Design review: an antibody Fv against ImmR

The starting design is an antibody Fv that sits across a patch of helix and loop on ImmR, an HTH-type transcriptional regulator from Bacillota.

Target sequence: MYRRIRDLREDKDLTQREMGKILNCSQRVYSNYERGDLDIPTDILIKLARFYNTTTDYILGLTDKKERQ

Starting design: VH: EVQLVQSGAEVKKPGASVKVSCKASGYTFTKFDIHWVRQAPGQGLEWIGGIIILPDTPYYRRKFQGRVTMTADTSTSTVYMELSSLRSEDTAVYYCARTGEGGSGSAMVGAYWGQGTLVTVSS VL: DVQVTQSPSSLSASVGDRVTITCRSSQSLLKSSGFQALSWYLHKPGKAPQLLIYDASNRASGVPDRFSGSGSGTDFTLTISSLQPEDFATYYCLQYYRRPWTFGQGTKVEIK

Predicted structure:
Amino acid sequence: MYRRIRDLREDKDLTQREMGKILNCSQRVYSNYERGDLDIPTDILIKLARFYNTTTDYILGLTDKKERQ
Amino acid sequence: EVQLVQSGAEVKKPGASVKVSCKASGYTFTKFDIHWVRQAPGQGLEWIGGIIILPDTPYYRRKFQGRVTMTADTSTSTVYMELSSLRSEDTAVYYCARTGEGGSGSAMVGAYWGQGTLVTVSS
Amino acid sequence: DVQVTQSPSSLSASVGDRVTITCRSSQSLLKSSGFQALSWYLHKPGKAPQLLIYDASNRASGVPDRFSGSGSGTDFTLTISSLQPEDFATYYCLQYYRRPWTFGQGTKVEIK
């Protein structure tokens, strides 16, 4: 699945519950996104990229370039 | 340029509360966490907690849980830290600090600091 | 909680000396994405702390190149290659691997 979402969260030392609050979803729904048990909606991918100041391509593994240009 | 300007020194009695403000300027206030760090006389630095500004999500060191409240006012770009049930051991200089840009994440705590606010608790 | 311990607690040095301060963590500070979650600060009385080094080895913007950081896992070092008059201060490491984030006890660098 997309391990970068877990890595980004752990790098900031955030809990899954805090991410649920940031994304306006339950902790359980966020956990499912992170594990790949639930497909991530496009609007959630965009919110994640903006929150972490990175790109959707980085999150999806299409580039190793984390920084937004 | 990034600036964090804190409220002035406070003198309090034991059992009272103090509320220290930290006004931010020079950046998009909602994009960066604010942390609070204190230094008691003759002691080292101690992390108190931090706050994600949007959505308003504070997190506290356990020893302050129940006595500290951190809030943010996006209309004035100001973070507040309130410490209640003050004791003489709470006498310290209190700093707000913002995380930095770039690198591996928000963990560049203290790239920018406020000037400090002396809180004196005396009987 | 993750603890960090600095050594020495104080030292005396002259301008031009090479100074080395160590920070030892009770557990590894290596994050899953590969960075070491340790920073170094300089602090003078009456002034705000100043970030010197982040992610164990990266110099913060505007910090002179005489300051360098190294180490990995549990053992970290701040080095000042040639001490300047403005470098007499107390130095702190901070671990930000896991909350609560904790500072070392500090190392006071005094003029000899």
């Amino acid at each position: 699945m997309y391990r970068r979402i877990r890595d980004l969260r752990e790098d900031k030392d955030l809990t899954q519950r805090e991410m649920g609050k940031i994304l306006n979803c339950s902790q359980r729904v966020y956990s499912n996104y992170e594990r790949g048990d639930l497909d991530i909606p496009t609007d959630i991918l965009i919110k994640l990229a903006r929150f972490y100041n990175t790109t959707t391509d980085y999150i999806l593994g299409l580039t190793d370039k984390k920084e937004r240009q | 340029e990034v600036q964090l300007v804190q409220s002035g020194a406070e003198v309090k009695k034991p059992g009272a509360s103090v509320k220290v403000s930290c006004k931010a300027s020079g950046y998009t206030f909602t994009k960066f966490d604010i942390h609070w760090v204190r230094q008691a006389p003759g002691q080292g630095l101690e992390w108190i907690g931090g706050i994600i500004i949007l959505p308003d999500t504070p997190y506290y060191r356990r020893k302050f849980q129940g006595r500290v409240t951190m809030t943010a006012d996006t209309s004035t770009s100001t973070v507040y830290m309130e410490l209640s049930s003050l004791r003489s051991e709470d006498t310290a200089v209190y700093y707000c600090a913002r995380t930095g840009e770039g690198g591996s994440g928000s963990a560049m705590v203290g790239a920018y600091w406020g000037q400090g606010t002396l809180v004196t608790v005396s009987s | 909680d993750v603890q960090v311990t600095q050594s020495p607690s104080s030292l005396s040095a002259s301008v031009g000396d090479r100074v080395t301060i160590t920070c030892r963590s009770s557990q590894s500070l290596l994050k899953s994405s590969g960075f070491q979650a340790l920073s170094w600060y300089l602090h003078k009385p009456g002034k705000a702390p100043q970030l010197l080094i982040y992610d164990a080895s990266n110099r913060a913007s505007g910090v002179p190149d005489r300051f360098s950081g190294s180490g990995s896992g549990t053992d970290f070092t701040l080095t000042i290659s040639s001490l300047q008059p403005e470098d007499f201060a107390t130095y702190y490491c901070l671990q930000y691997y896991r909350r609560p984030w904790t500072f070392g006890q500090g190392t006071k660098v005094e003029i000899k």

All structures and effects on binding here are computed predictions, not measurements. Numbering is sequential along each chain, and binder residues are marked heavy or light.

The light chain covers an acidic stretch of the target. In CDR-L1, light K31, S32, S33 and F35 meet target D7, E10 and D11. In CDR-L3, light R99 forms salt bridges with target D13 and E18, and light W101 hydrogen-bonds to D13. CDR-H2 rests against target K21 and I22, while CDR-H3 reaches target K66.

1. The candidate changes S to Y at light position 33 and Y to W at light position 97. The serine hydrogen-bonds to target D11, and the original tyrosine grazes target D13. Carrying both edits, the binder forms a weaker predicted interaction than the starting design, which remains the working design. No reliable pose emerges. Losing the serine's hydrogen bond may matter, but either edit could be responsible.

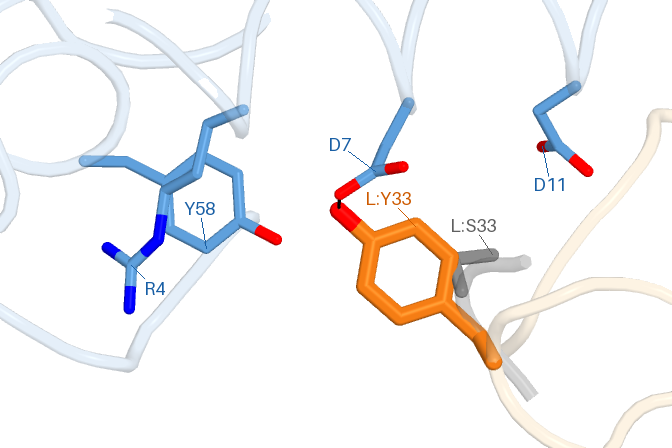
S to Y at light position 33, with the old side chain gray, the new one orange, and target R4, D7, D11 and Y58 blue. These views use one predicted model apiece and draw its polar contacts as dashes; some don't hold up in repeat predictions, and the text doesn't count them.

2. The edit is G to D at heavy position 103, where CDR-H3 brushes target K66 and E67. As a result, predicted affinity decreases, and the glycine stays. The binder's placement is uncertain; aspartate might restrict the loop or repel E67.

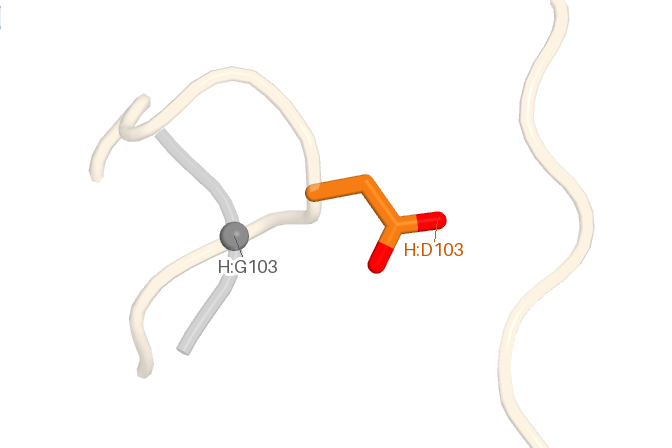
G to D at heavy position 103, with no target residue near enough to draw.

3. This candidate pairs D to W at heavy position 56 with S to E at heavy position 104. The old residues hydrogen-bond through their backbones to target K21 and K66, respectively. The computed effect on binding is unfavorable, and the pair is dropped. Without a dependable pose, contacts cannot explain the result.

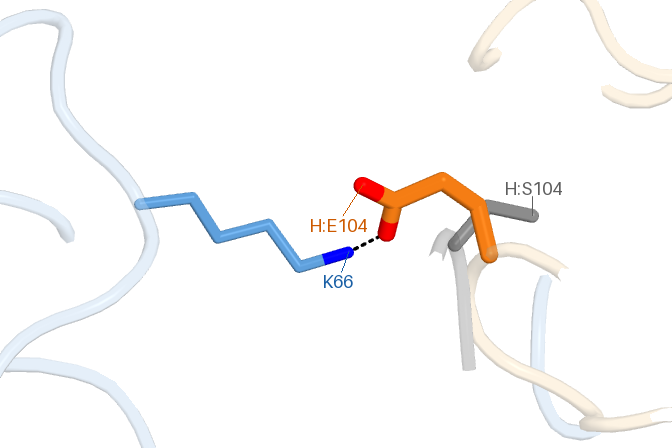
S to E at heavy position 104, beside target K66.

4. The edits are S to R at heavy position 106, which has no consistent target contact, and S to D at light position 33, which hydrogen-bonds to target D11. Introduced together, they are a setback for predicted binding and are left out. The pose is unresolved. An aspartate facing D11 could be repelled, though its effect is not separated from the arginine's.

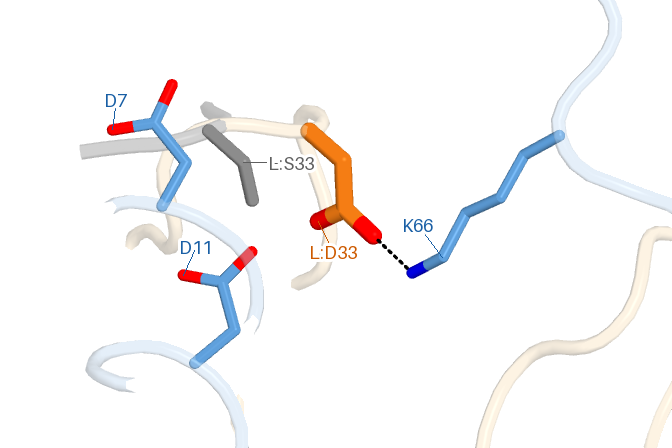
S to D at light position 33, with target D7, D11 and K66.

5. The candidate changes S to G at heavy position 104 and W to Y at light position 101. The serine's backbone hydrogen-bonds to target K66, and the tryptophan to target D13. With these edits, the modelled interaction is stronger, and this becomes the working design. Light Y101 both hydrogen-bonds to and packs against D13, while light R99 loses its packing there. Heavy G104 only skims target D11 and K66. A phenol may fit the carboxylate better than an indole, or glycine may relax CDR-H3.

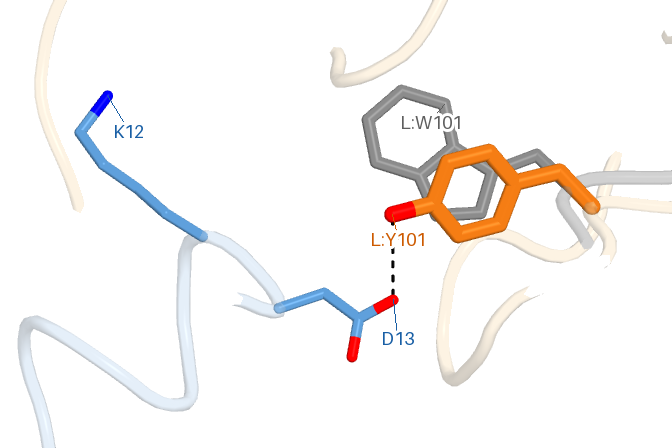
W to Y at light position 101, with target K12 and D13.

6. The edit is L to F at heavy position 54, a CDR-H2 residue with no lasting target contact. Predicted affinity roughly holds, and the leucine stays. Phenylalanine also fails to engage the target, which probably explains the similar result.

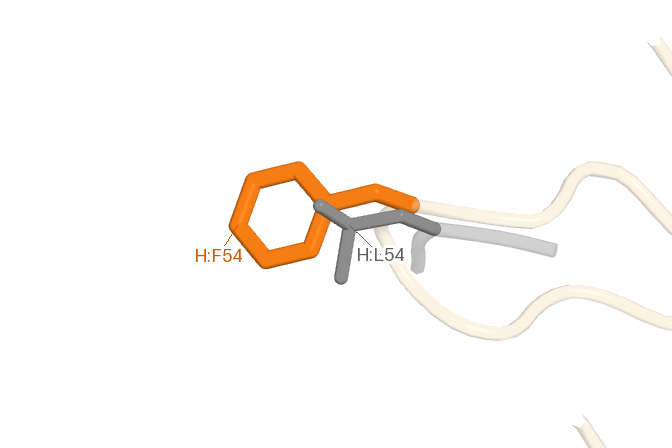
L to F at heavy position 54, with no target residue in drawing range.

7. The edit is R to Y at light position 98, in glancing contact with target D13. Its expected effect on binding is unfavorable, so the arginine is retained. The candidate cannot be placed reliably. Removing a positive charge beside an acidic surface may cost attraction even where direct contact is slight.

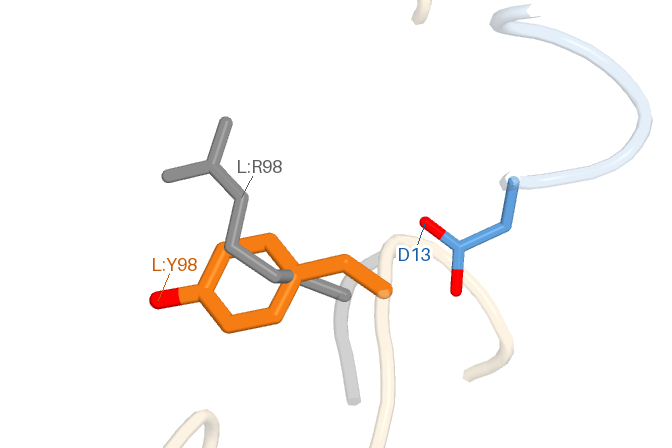
R to Y at light position 98, beside target D13.

8. The candidate changes M to Q at heavy position 108, which lies against target K12. In this binder, the edit is about neutral for predicted binding and is not adopted. Glutamine makes no persistent contact, suggesting that the methionine's packing contributes little.

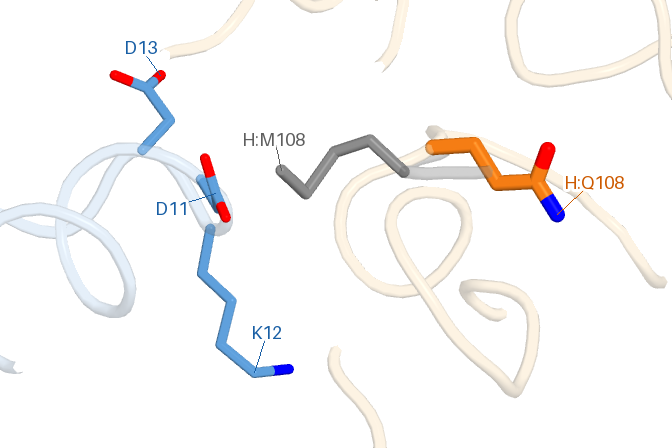
M to Q at heavy position 108, with target D11, K12 and D13.

9. The edits are G to Y at heavy position 102, which grazes target K12, and S to Y at light position 32, which hydrogen-bonds to target D7. Carrying both, the binder is predicted to interact more weakly than the working design, and neither is kept. The pose shifts: heavy Y102 rests on target K65, while light Y32 meets target R3 and R6 and bonds to D7 through its backbone. The rings may gain these contacts at the expense of the overall fit.

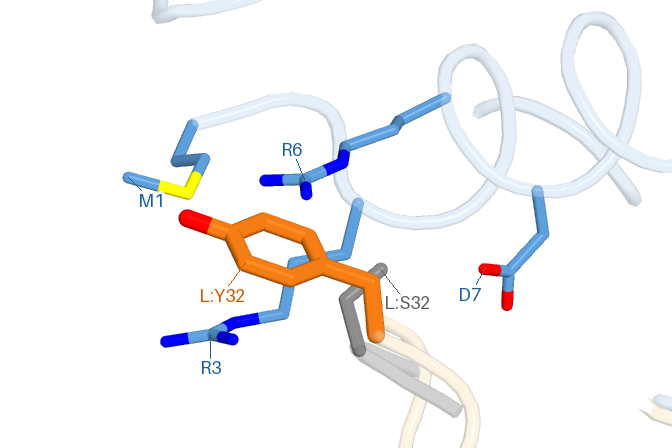
S to Y at light position 32, with the old binder laid onto the new pose near target M1, R3, R6 and D7.

10. This candidate combines G to W at heavy position 102 with R to Y at light position 99. The glycine brushes target K12; the arginine hydrogen-bonds with target D13 and forms salt bridges to D13 and E18. As a result of the pair, predicted affinity falls sharply, and the working design stands. No trustworthy pose is available. Tyrosine cannot replace the salt bridges, a plausible cause, although bulk at heavy position 102 may also hurt.

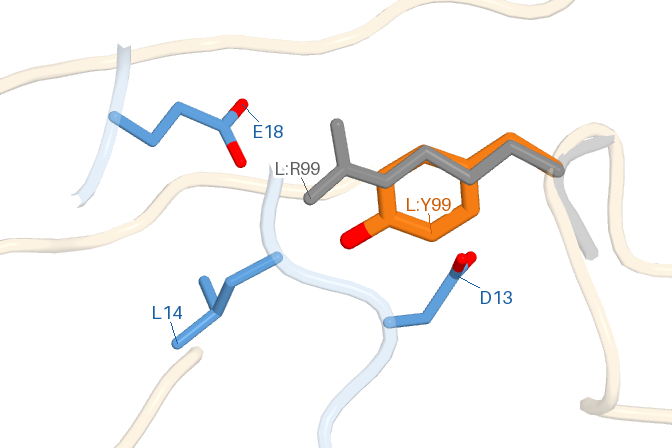
R to Y at light position 99, with the variant laid onto the earlier pose near target D13, L14 and E18.

11. The edits are V to F at heavy position 109, which has no regular target contact, and F to T at light position 35, which packs against target D11. Their computed effect on binding is unfavorable, and both are set aside. The binder shifts, with heavy F109 still unengaged and light T35 scarcely reaching D11. Light K31 gains a hydrogen bond to the D11 backbone. Lost aromatic packing may outweigh that gain, but the heavy edit could contribute.

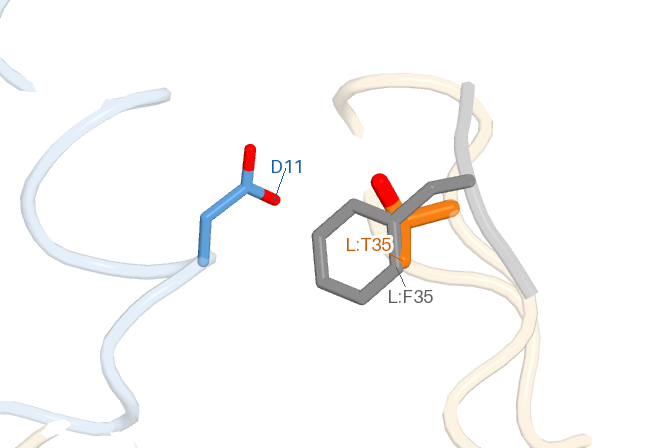
F to T at light position 35, beside target D11.

12. The edit is I to D at heavy position 52, which lightly touches target L14 and E18. Introduced here, it is roughly neutral for modelled binding, and the isoleucine stays. The binder adopts a different pose, with the aspartate forming a salt bridge to target K12. This seems to trade one arrangement for a comparable one.

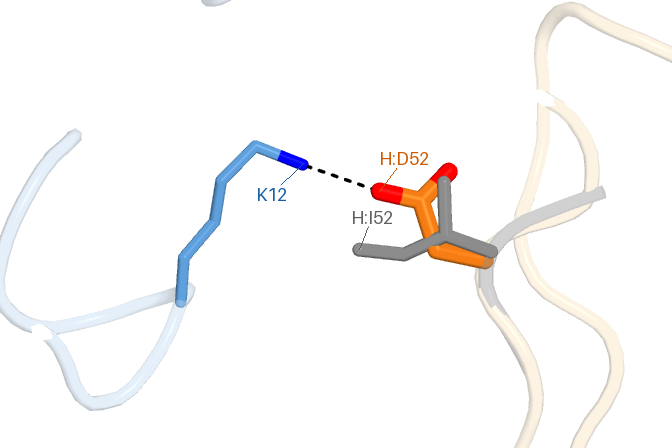
I to D at heavy position 52, with the old binder laid onto the new pose beside target K12.

13. The candidate changes I to Y at heavy position 52, again at the edge of target L14 and E18. With tyrosine, the predicted interaction is weaker than that of the working design, which is unchanged. The pose is uncertain. Since the smaller aspartate is tolerated, ring size is a likelier problem than polarity.

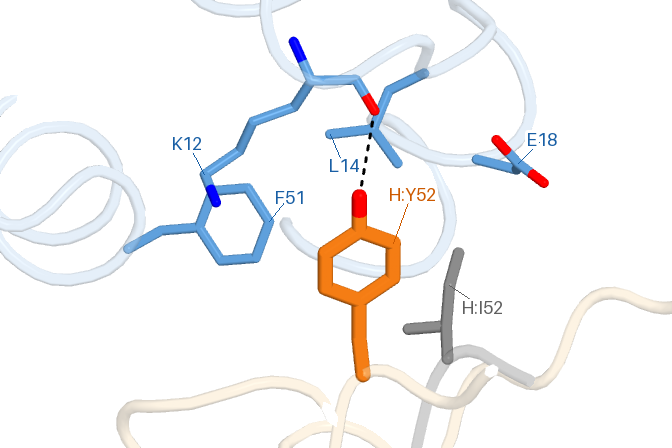
I to Y at heavy position 52, with target K12, L14, E18 and F51.

14. The edit is P to I at heavy position 55, which rests on target K21 and I22. As a result, predicted affinity increases greatly, and the candidate becomes the working design. Isoleucine keeps those contacts and adds target E18, while neighbouring heavy L54 now packs against target I22 and F51. Replacing the rigid proline probably lets CDR-H2 settle both aliphatic side chains onto this partly hydrophobic surface.

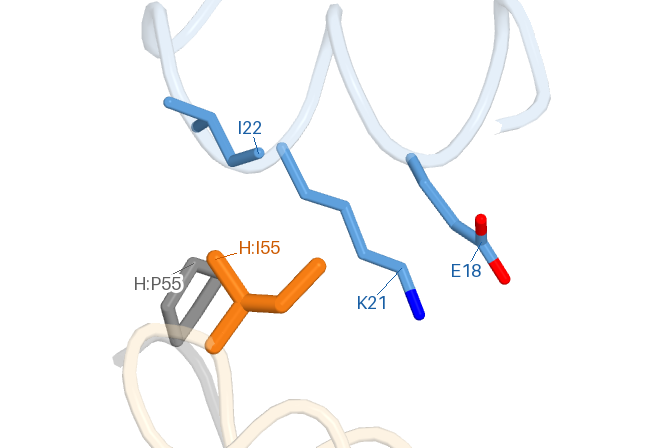
P to I at heavy position 55, with target E18, K21 and I22.

15. The edits are D to N at heavy position 33, which has no stable target contact, and S to P at light position 32, which hydrogen-bonds to target D7. Their predicted effect on binding is favorable, and both enter the working design. Proline packs against target D7 and E10; at target D11, light K31 gains packing and light S33 a backbone hydrogen bond. Heavy N33 remains unengaged. Proline may brace CDR-L1, and asparagine may ease repulsion from the acidic patch, so neither takes sole credit.

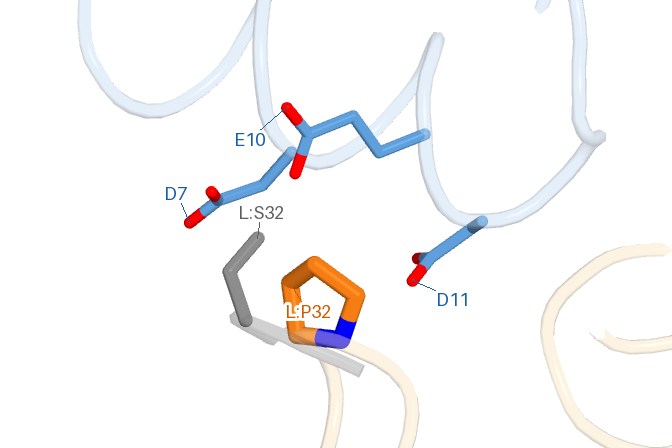
S to P at light position 32, with target D7, E10 and D11.

16. The candidate changes L to I at heavy position 54, which lies against target I22 and F51, and P to S at light position 32, which covers target D7 and E10. Together they are a setback for expected binding and are not retained. Heavy I54 only grazes I22. Light S32 regains its bond to D7, but the light K31 packing and light S33 backbone bond at target D11 disappear. Looser contact in either loop could account for the decline.

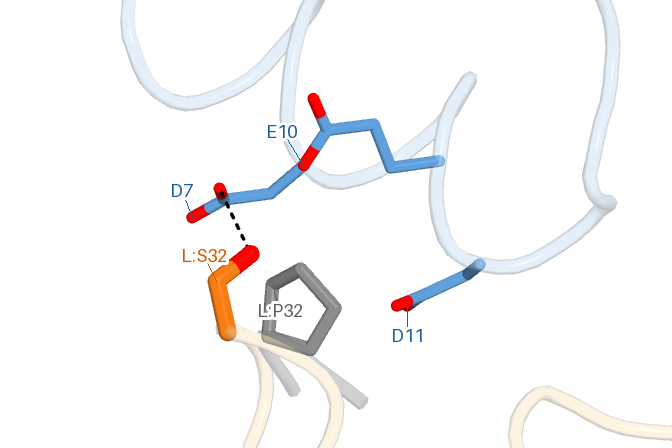
P to S at light position 32, with target D7, E10 and D11.

The best design overall is candidate 15, predicted to bind far better than the start and modelled with a confident interface. It carries heavy N33, I55 and G104 with light P32 and Y101.

Final design: VH: EVQLVQSGAEVKKPGASVKVSCKASGYTFTKFNIHWVRQAPGQGLEWIGGIIILIDTPYYRRKFQGRVTMTADTSTSTVYMELSSLRSEDTAVYYCARTGEGGGGSAMVGAYWGQGTLVTVSS VL: DVQVTQSPSSLSASVGDRVTITCRSSQSLLKPSGFQALSWYLHKPGKAPQLLIYDASNRASGVPDRFSGSGSGTDFTLTISSLQPEDFATYYCLQYYRRPYTFGQGTKVEIK

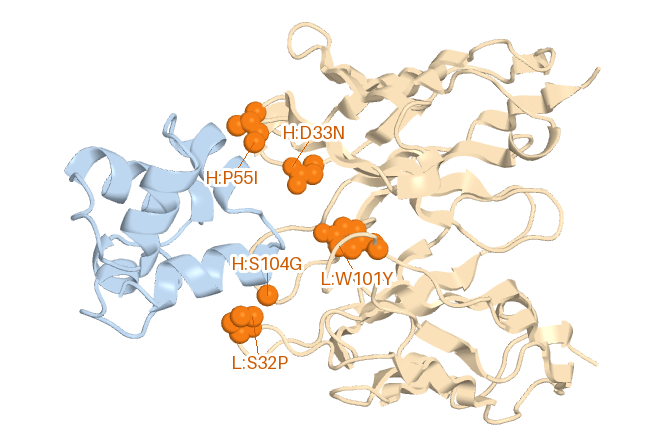
The final complex, with the target pale blue, the binder pale orange, and side chains that differ from the start as orange spheres.

On the heavy chain, the predictions favor aliphatic packing against target E18, K21, I22 and F51. Heavy I55 has the clearest individual support, flanked by L54 and I52, while heavy T57 hydrogen-bonds to target K21. On the light chain, they favor positive charge at R98 and R99 and a hydrogen-bonding ring at Y101 around target D13. Target D7, E10 and D11 are best met by light K31, a compact P32, a small hydroxyl at S33 and an aromatic F35.

The predictions argue against tyrosine at heavy 52 or light 98 and aspartate at heavy 103. Less certainly, because those edits come in pairs, they discourage bulky rings at light 32, light 33 or heavy 102, an acid facing target D11, and loss of the light R99 salt bridges.